Q: The target is a DNA-binding response regulator from Streptomyces.

Target sequence: MTYRTTDNQRTGPQEDFSSIPAAPPTPGDLHAIPSLTPREREVLTLLGYAADNREISRRLGIAERTVKAHLTNLMTKIKVSSRTEAALYAYAHHGSLTDRP

Starting antibody Fv, numbered sequentially along each chain: VH: EVQLVESGGGLVQPGGSLRLSCATSGYTYDDYMMHWMRQAPGKGLEWVAGIFYDGSYKSYADSVKGRFTISVDKSKNTLYLQMNSLRAEDTAVYYCARMPDDDDDSSVYGLDVWGQGTLVTVSS VL: DIQMTQSPSSLSASVGDRVTITCRASQDILKFLNWYQQKPGKAPKLLIYYADTLESGVPSRFSGSGSGTDYTLTISSLQPEDFATYYCQQDIDTPYTFGAGTKVEIK

A: All structures and changes in binding discussed here are computed, not measured.

Q: What does heavy Tyr57Val do in the first step?

A: It is predicted to be advantageous. In CDR-H2, the tyrosine lies across the target's Arg58, Arg59, Leu60 and Gly61, whereas valine holds no lasting contact here. Lost contacts do not explain a gain, though the large ring may fit awkwardly. This variant becomes the parent.

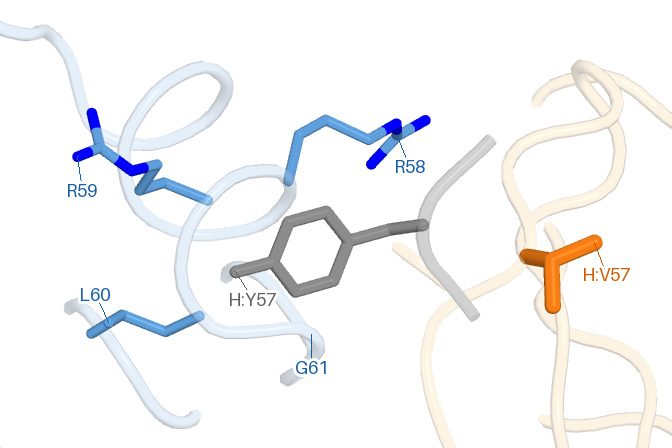
Heavy Tyr57Val beside target Arg58, Arg59, Leu60 and Gly61, with the old side chain gray, the new one orange and target residues blue. Throughout, dashed lines are the polar contacts of just the one model drawn; a bond that most other predictions lack is treated as absent in the text.

Q: What about heavy Lys58Ser + heavy Asp102Arg + light Thr94Leu?

A: The predicted effect is beneficial, and all three are carried forward. In CDR-L3, Leu94 settles against target Gly61 and Ile62, which threonine only grazes, plausibly improving nonpolar packing. Heavy position 58 makes no stable contact either way. In CDR-H3, Arg102 merely brushes target Glu64 and Arg65, giving up the aspartate's backbone hydrogen bond with Arg65. No single mutation can take the credit.

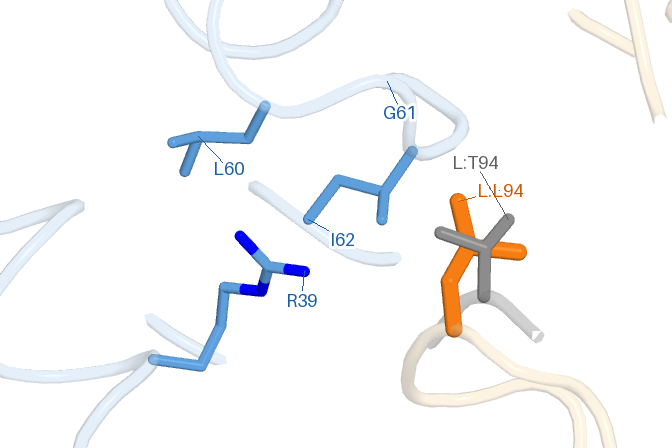
Light Thr94Leu with target Arg39, Leu60, Gly61 and Ile62.

Q: How does heavy Ser56Asp + heavy Ser59Ile fare?

A: This CDR-H2 pair is predicted to be highly damaging, so the parent stays. Ser56 hydrogen-bonds to target Arg58, and aspartate, despite its complementary charge, loses that contact. Ile59 presses more closely than serine against target Gly61, while light Leu94 loses target Ile62, which suggests crowding.

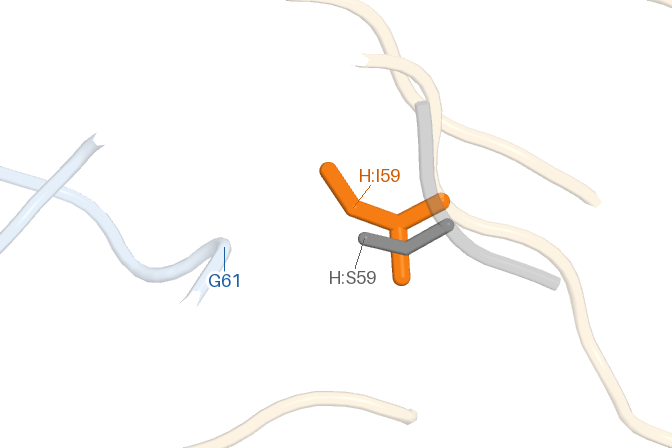
Heavy Ser59Ile next to target Gly61.

Q: And heavy Val57Ser + heavy Ser107Glu?

A: These are predicted to be neutral together, and neither is kept. In the parent's model, Val57 now rests against target Arg58; serine preserves that contact and adds a hydrogen bond to its backbone. In CDR-H3, Glu107 loses serine's faint touch on target Arg65. The added bond brings no clear net gain.

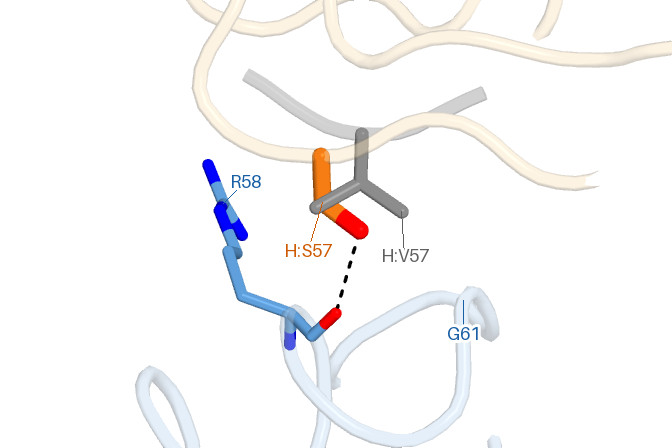
Heavy Val57Ser near target Arg58 and Gly61.

Q: What happens with heavy Val57Lys + light Leu94Phe?

A: A strongly deleterious effect is predicted, and the parent is retained. Lys57 contacts target Gly61 instead of Arg58, and Phe94 only skims Gly61, losing Ile62. Heavy Asp54 and Ser56 also lose their salt bridge and hydrogen bond to target Arg58. Lysine may be unwelcome near that arginine's positive charge, and the ring may be too bulky for leucine's place.

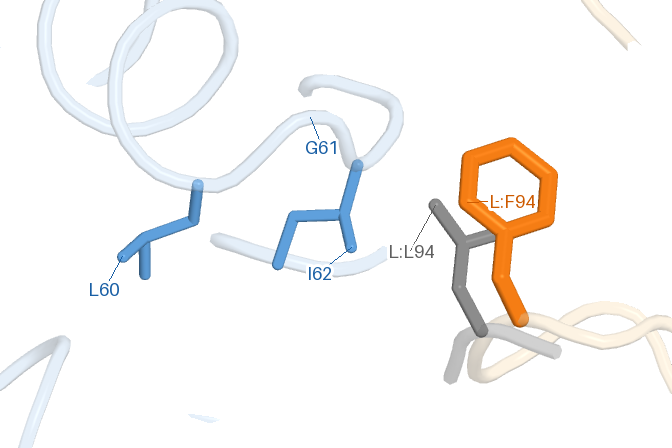
Light Leu94Phe with target Leu60, Gly61 and Ile62.

Q: Where does heavy Pro100Leu + light Asp93Asn lead?

A: The pair is predicted to be very damaging and is dropped. The backbone of Pro100, in CDR-H3, hydrogen-bonds to target Arg65, whereas leucine just brushes target Ala63. In CDR-L3, Asn93 gains a hydrogen bond to target His70 but, being uncharged, forfeits the salt bridge with target Arg39. Losing either that charge or proline's hold on the loop shape could be responsible.

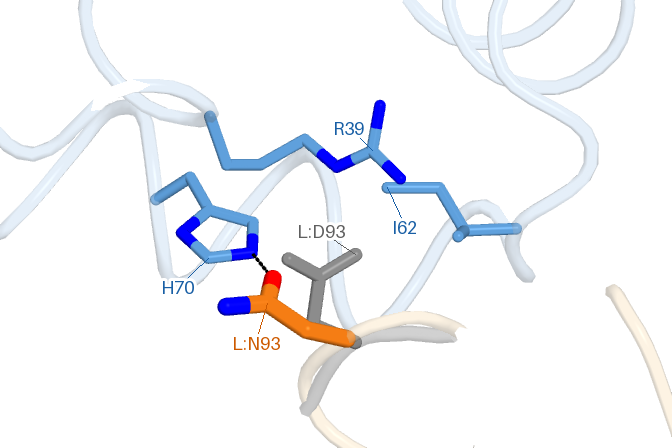
Light Asp93Asn among target Arg39, Ile62 and His70.

Q: What comes of heavy Tyr29Asp + heavy Met33Ile?

A: This CDR-H1 pair is predicted to be advantageous and yields a new parent. Position 29 has no persistent target contact before or after, and Ile33 meets target Ala63 as methionine does. Meanwhile, heavy Asp101 gains contact with Ala63 and a hydrogen bond to the backbone of target Glu64. The benefit may be indirect, through the seating of CDR-H3.

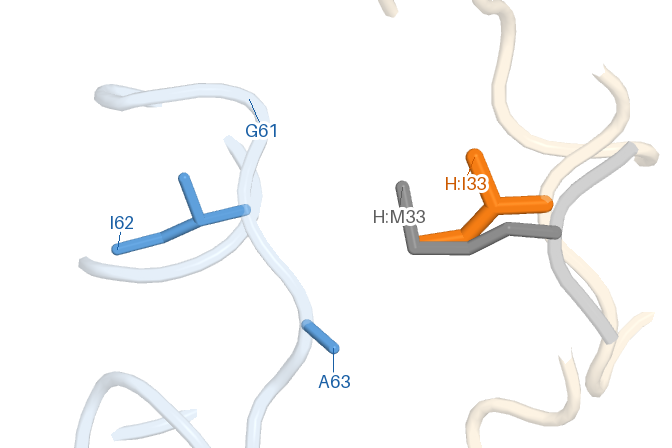
Heavy Met33Ile beside target Gly61, Ile62 and Ala63.

Q: How about heavy Asp54Phe + light Ile92Met?

A: The prediction is severely deleterious, so the parent stands. In the parent, Asp54 of CDR-H2 forms a salt bridge with target Arg58, while Ile92 of CDR-L3 sits against target Thr66 and His70, its backbone hydrogen-bonding to the histidine. Phenylalanine cannot supply that charge, but the variant cannot be placed reliably on the target, leaving its contacts unknown.

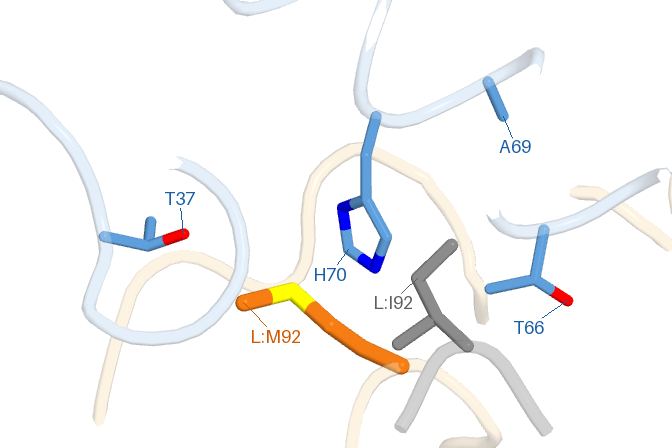
Light Ile92Met with target Thr37, Thr66, Ala69 and His70.

Q: What does heavy Asp54Gly + heavy Tyr109His + heavy Gly110Phe give?

A: It is predicted to be damaging and is not adopted. Gly54 loses the salt bridge to target Arg58, and heavy Ser56's hydrogen bond goes too. In CDR-H3, His109 gives up tyrosine's contact with target Arg65, while Phe110 moves against that residue. New salt bridges from heavy Asp31 and Asp101 to target Arg54 apparently do not compensate.

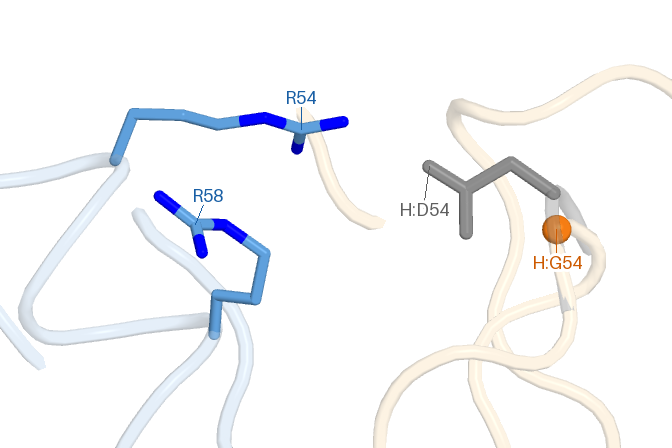
Heavy Asp54Gly near target Arg54 and Arg58.

Q: What if the step is heavy Val57Tyr + light Leu94Thr?

A: Restoring these starting residues is predicted to be deleterious, so valine and leucine remain. Tyrosine again spreads from target Arg58 to Gly61, while threonine reduces leucine's packing against target Gly61 and Ile62 to a glancing touch. Heavy Asp105 regains a salt bridge with target Lys68, yet, as in the first step, broader contact need not mean better predicted binding.

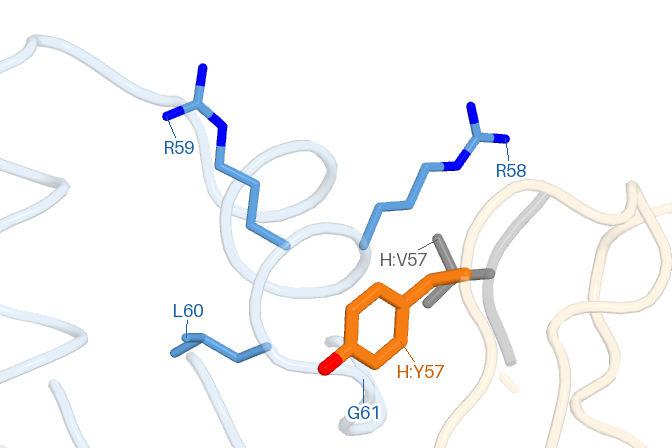
Heavy Val57Tyr alongside target Arg58, Arg59, Leu60 and Gly61.

Q: And light Leu30Gly + light Asp93Ser?

A: These are predicted to be highly damaging and are discarded. In the parent, Leu30 of CDR-L1 leans on target Ala69 and Asn73, and Asp93 pairs with target Arg39. No dependable bound arrangement emerges for the variant, but removing both a nonpolar side chain and a charge partner plausibly loosens the light chain's hold.

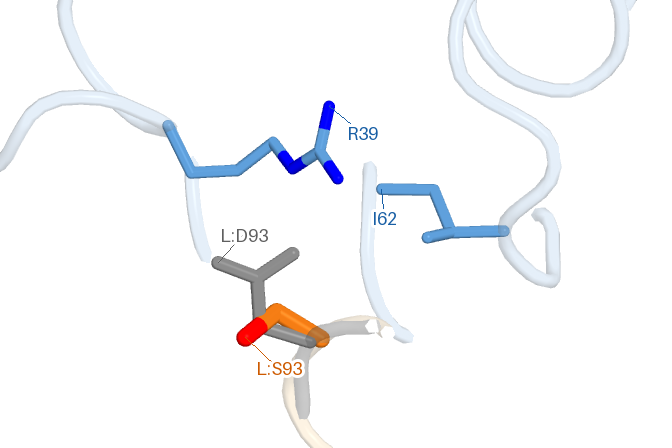
Light Asp93Ser with target Arg39 and Ile62, the variant overlaid on the parent's pose.

Q: What does light Ile92Asn do by itself?

A: It is predicted to be strongly deleterious, and isoleucine stays. Asparagine hydrogen-bonds to target His70 but loses isoleucine's packing against Thr66 and His70. Light Leu30 also slips from target Ala69, and light Asp93 no longer nestles against target Arg39. Since this mutation is alone, it points directly to position 92, whose branched nonpolar side chain seems to steady its neighbors.

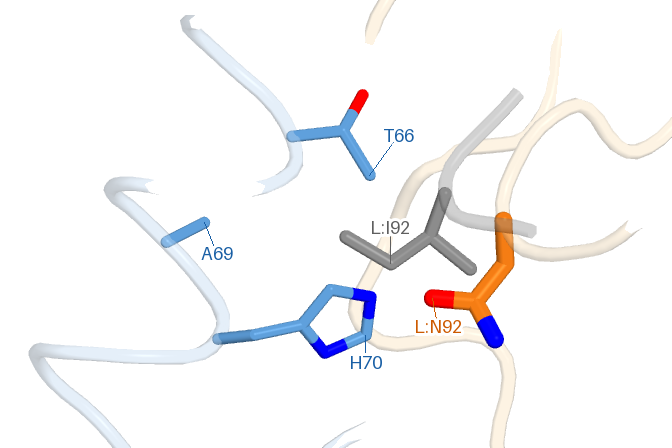
Light Ile92Asn with target Thr66, Ala69 and His70.

Q: How does heavy Ser59Arg + light Leu94Asp turn out?

A: A very damaging effect is predicted, leaving the parent unchanged. Asp94 forms a salt bridge with target Arg39 but abandons Gly61 and Ile62. Arg59 reaches further onto Gly61 than serine does and brings positive charge close to Arg39. Repulsion and lost nonpolar packing probably outweigh the new bridge.

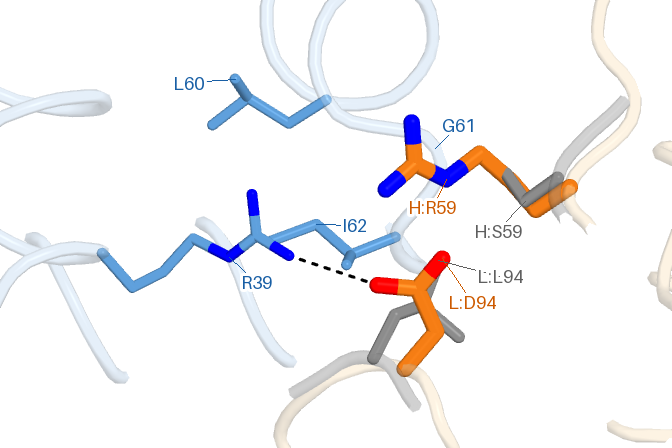
Light Leu94Asp and heavy Ser59Arg around target Arg39, Leu60, Gly61 and Ile62.

Q: What about heavy Phe52Leu + light Gln27Arg + light Leu94Ile?

A: The combination is predicted to be deleterious and is set aside. In CDR-H2, Leu52 keeps phenylalanine's contacts with target Arg58 and Gly61, but heavy Ser56, Val57 and Asp101 lose interactions with Arg58. In CDR-L1, position 27 only grazes target Thr37 either way. Ile94 leaves target Gly61 and Ile62, hinting that shape matters here as well as hydrophobicity.

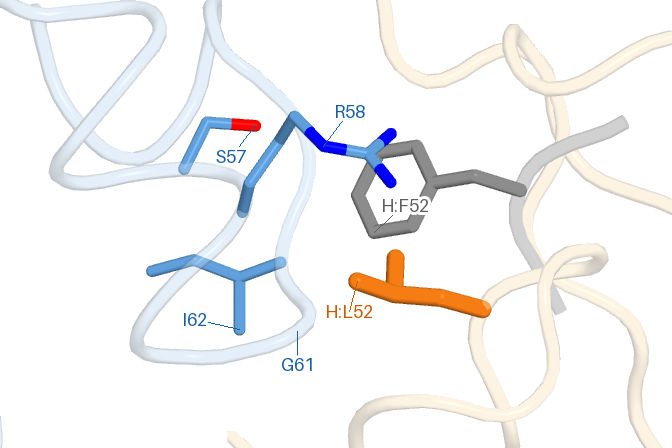
Heavy Phe52Leu with target Ser57, Arg58, Gly61 and Ile62.

Q: What is the effect of light Leu30Gln + light Phe32Tyr?

A: This CDR-L1 pair is predicted to be severely damaging and is not kept. Gln30 retains contact with target Ala69 and Asn73, and Tyr32 with target Arg65, Thr66 and Ala69. They even add hydrogen bonds to the backbones of Ala69 and Arg65, respectively. The contacts do not explain the loss; burying polar groups may cost more than those bonds repay.

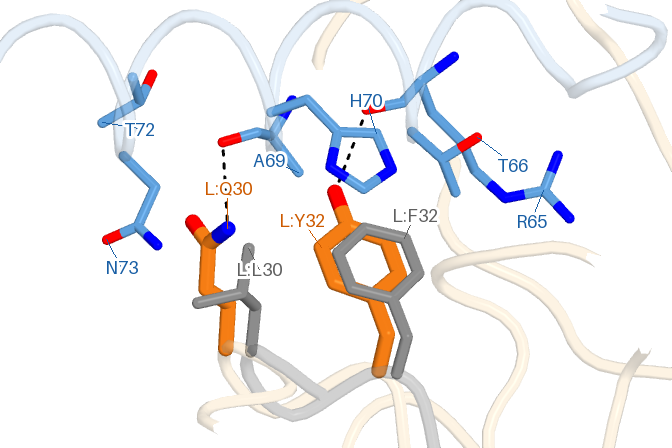
Light Phe32Tyr and Leu30Gln along target Arg65, Thr66, Ala69, His70 and Asn73.

Q: And heavy Val57Ser + heavy Met99Gly?

A: Together they are predicted to be beneficial, and both are kept. Ser57 trades valine's packing against target Arg58 for a hydrogen bond to its backbone. In CDR-H3, Gly99 gives up methionine's contact with target Arg65. Heavy Pro100 loses its bond to Arg65 and takes over target Ala63 from heavy Ile33, while heavy Asp101 gains a salt bridge with target Arg54. Glycine may let the loop resettle, though neither mutation is tested alone.

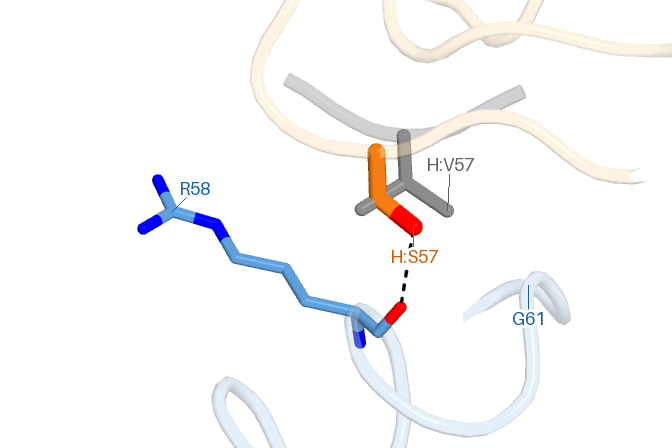
Heavy Val57Ser beside target Arg58 and Gly61.

Q: Which design is best overall?

A: This last one, which has a confidently modelled interface and is predicted to bind far better than the start. It carries heavy Tyr29Asp + Met33Ile + Tyr57Ser + Lys58Ser + Met99Gly + Asp102Arg, with light Thr94Leu.

Final sequence: VH: EVQLVESGGGLVQPGGSLRLSCATSGYTDDDYIMHWMRQAPGKGLEWVAGIFYDGSSSSYADSVKGRFTISVDKSKNTLYLQMNSLRAEDTAVYYCARGPDRDDDSSVYGLDVWGQGTLVTVSS VL: DIQMTQSPSSLSASVGDRVTITCRASQDILKFLNWYQQKPGKAPKLLIYYADTLESGVPSRFSGSGSGTDYTLTISSLQPEDFATYYCQQDIDLPYTFGAGTKVEIK

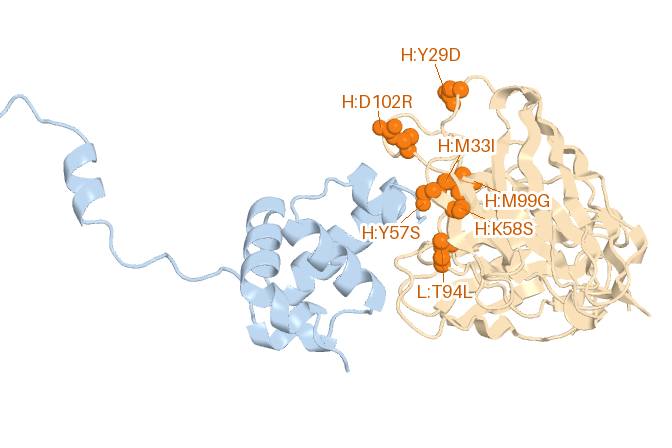
The whole final complex, with the target pale blue, the binder pale orange and side chains that differ from the start as orange spheres.

Q: What does this target want from a binder?

A: The predictions favor nonpolar side chains on the light chain: Leu30, Phe32 and Ile92 against the target helix running through Arg65 to Asn73, and Leu94 against the target loop at Gly61 and Ile62. Beside them, light Asp93 supplies a negative charge for target Arg39.

On the heavy chain, they favor surrounding target Arg58 with aromatic Phe52, acidic Asp54 and small residues at 56 and 57. In the final CDR-H3, Pro100 covers target Ala63, Asp101 pairs with target Arg54, Arg102 with target Glu64, and Asp103 with target Arg65 and Lys68, while Tyr109 lies against Arg65.

The models argue against polar replacements in the light chain's nonpolar patch, removing the charge at heavy 54 or light 93, and large side chains at heavy 57 or 59. Only heavy Tyr57Val and light Ile92Asn are tested alone, so the other preferences are less certain. Throughout, an extra hydrogen bond or salt bridge is no guarantee of better predicted binding, especially when it costs nonpolar packing.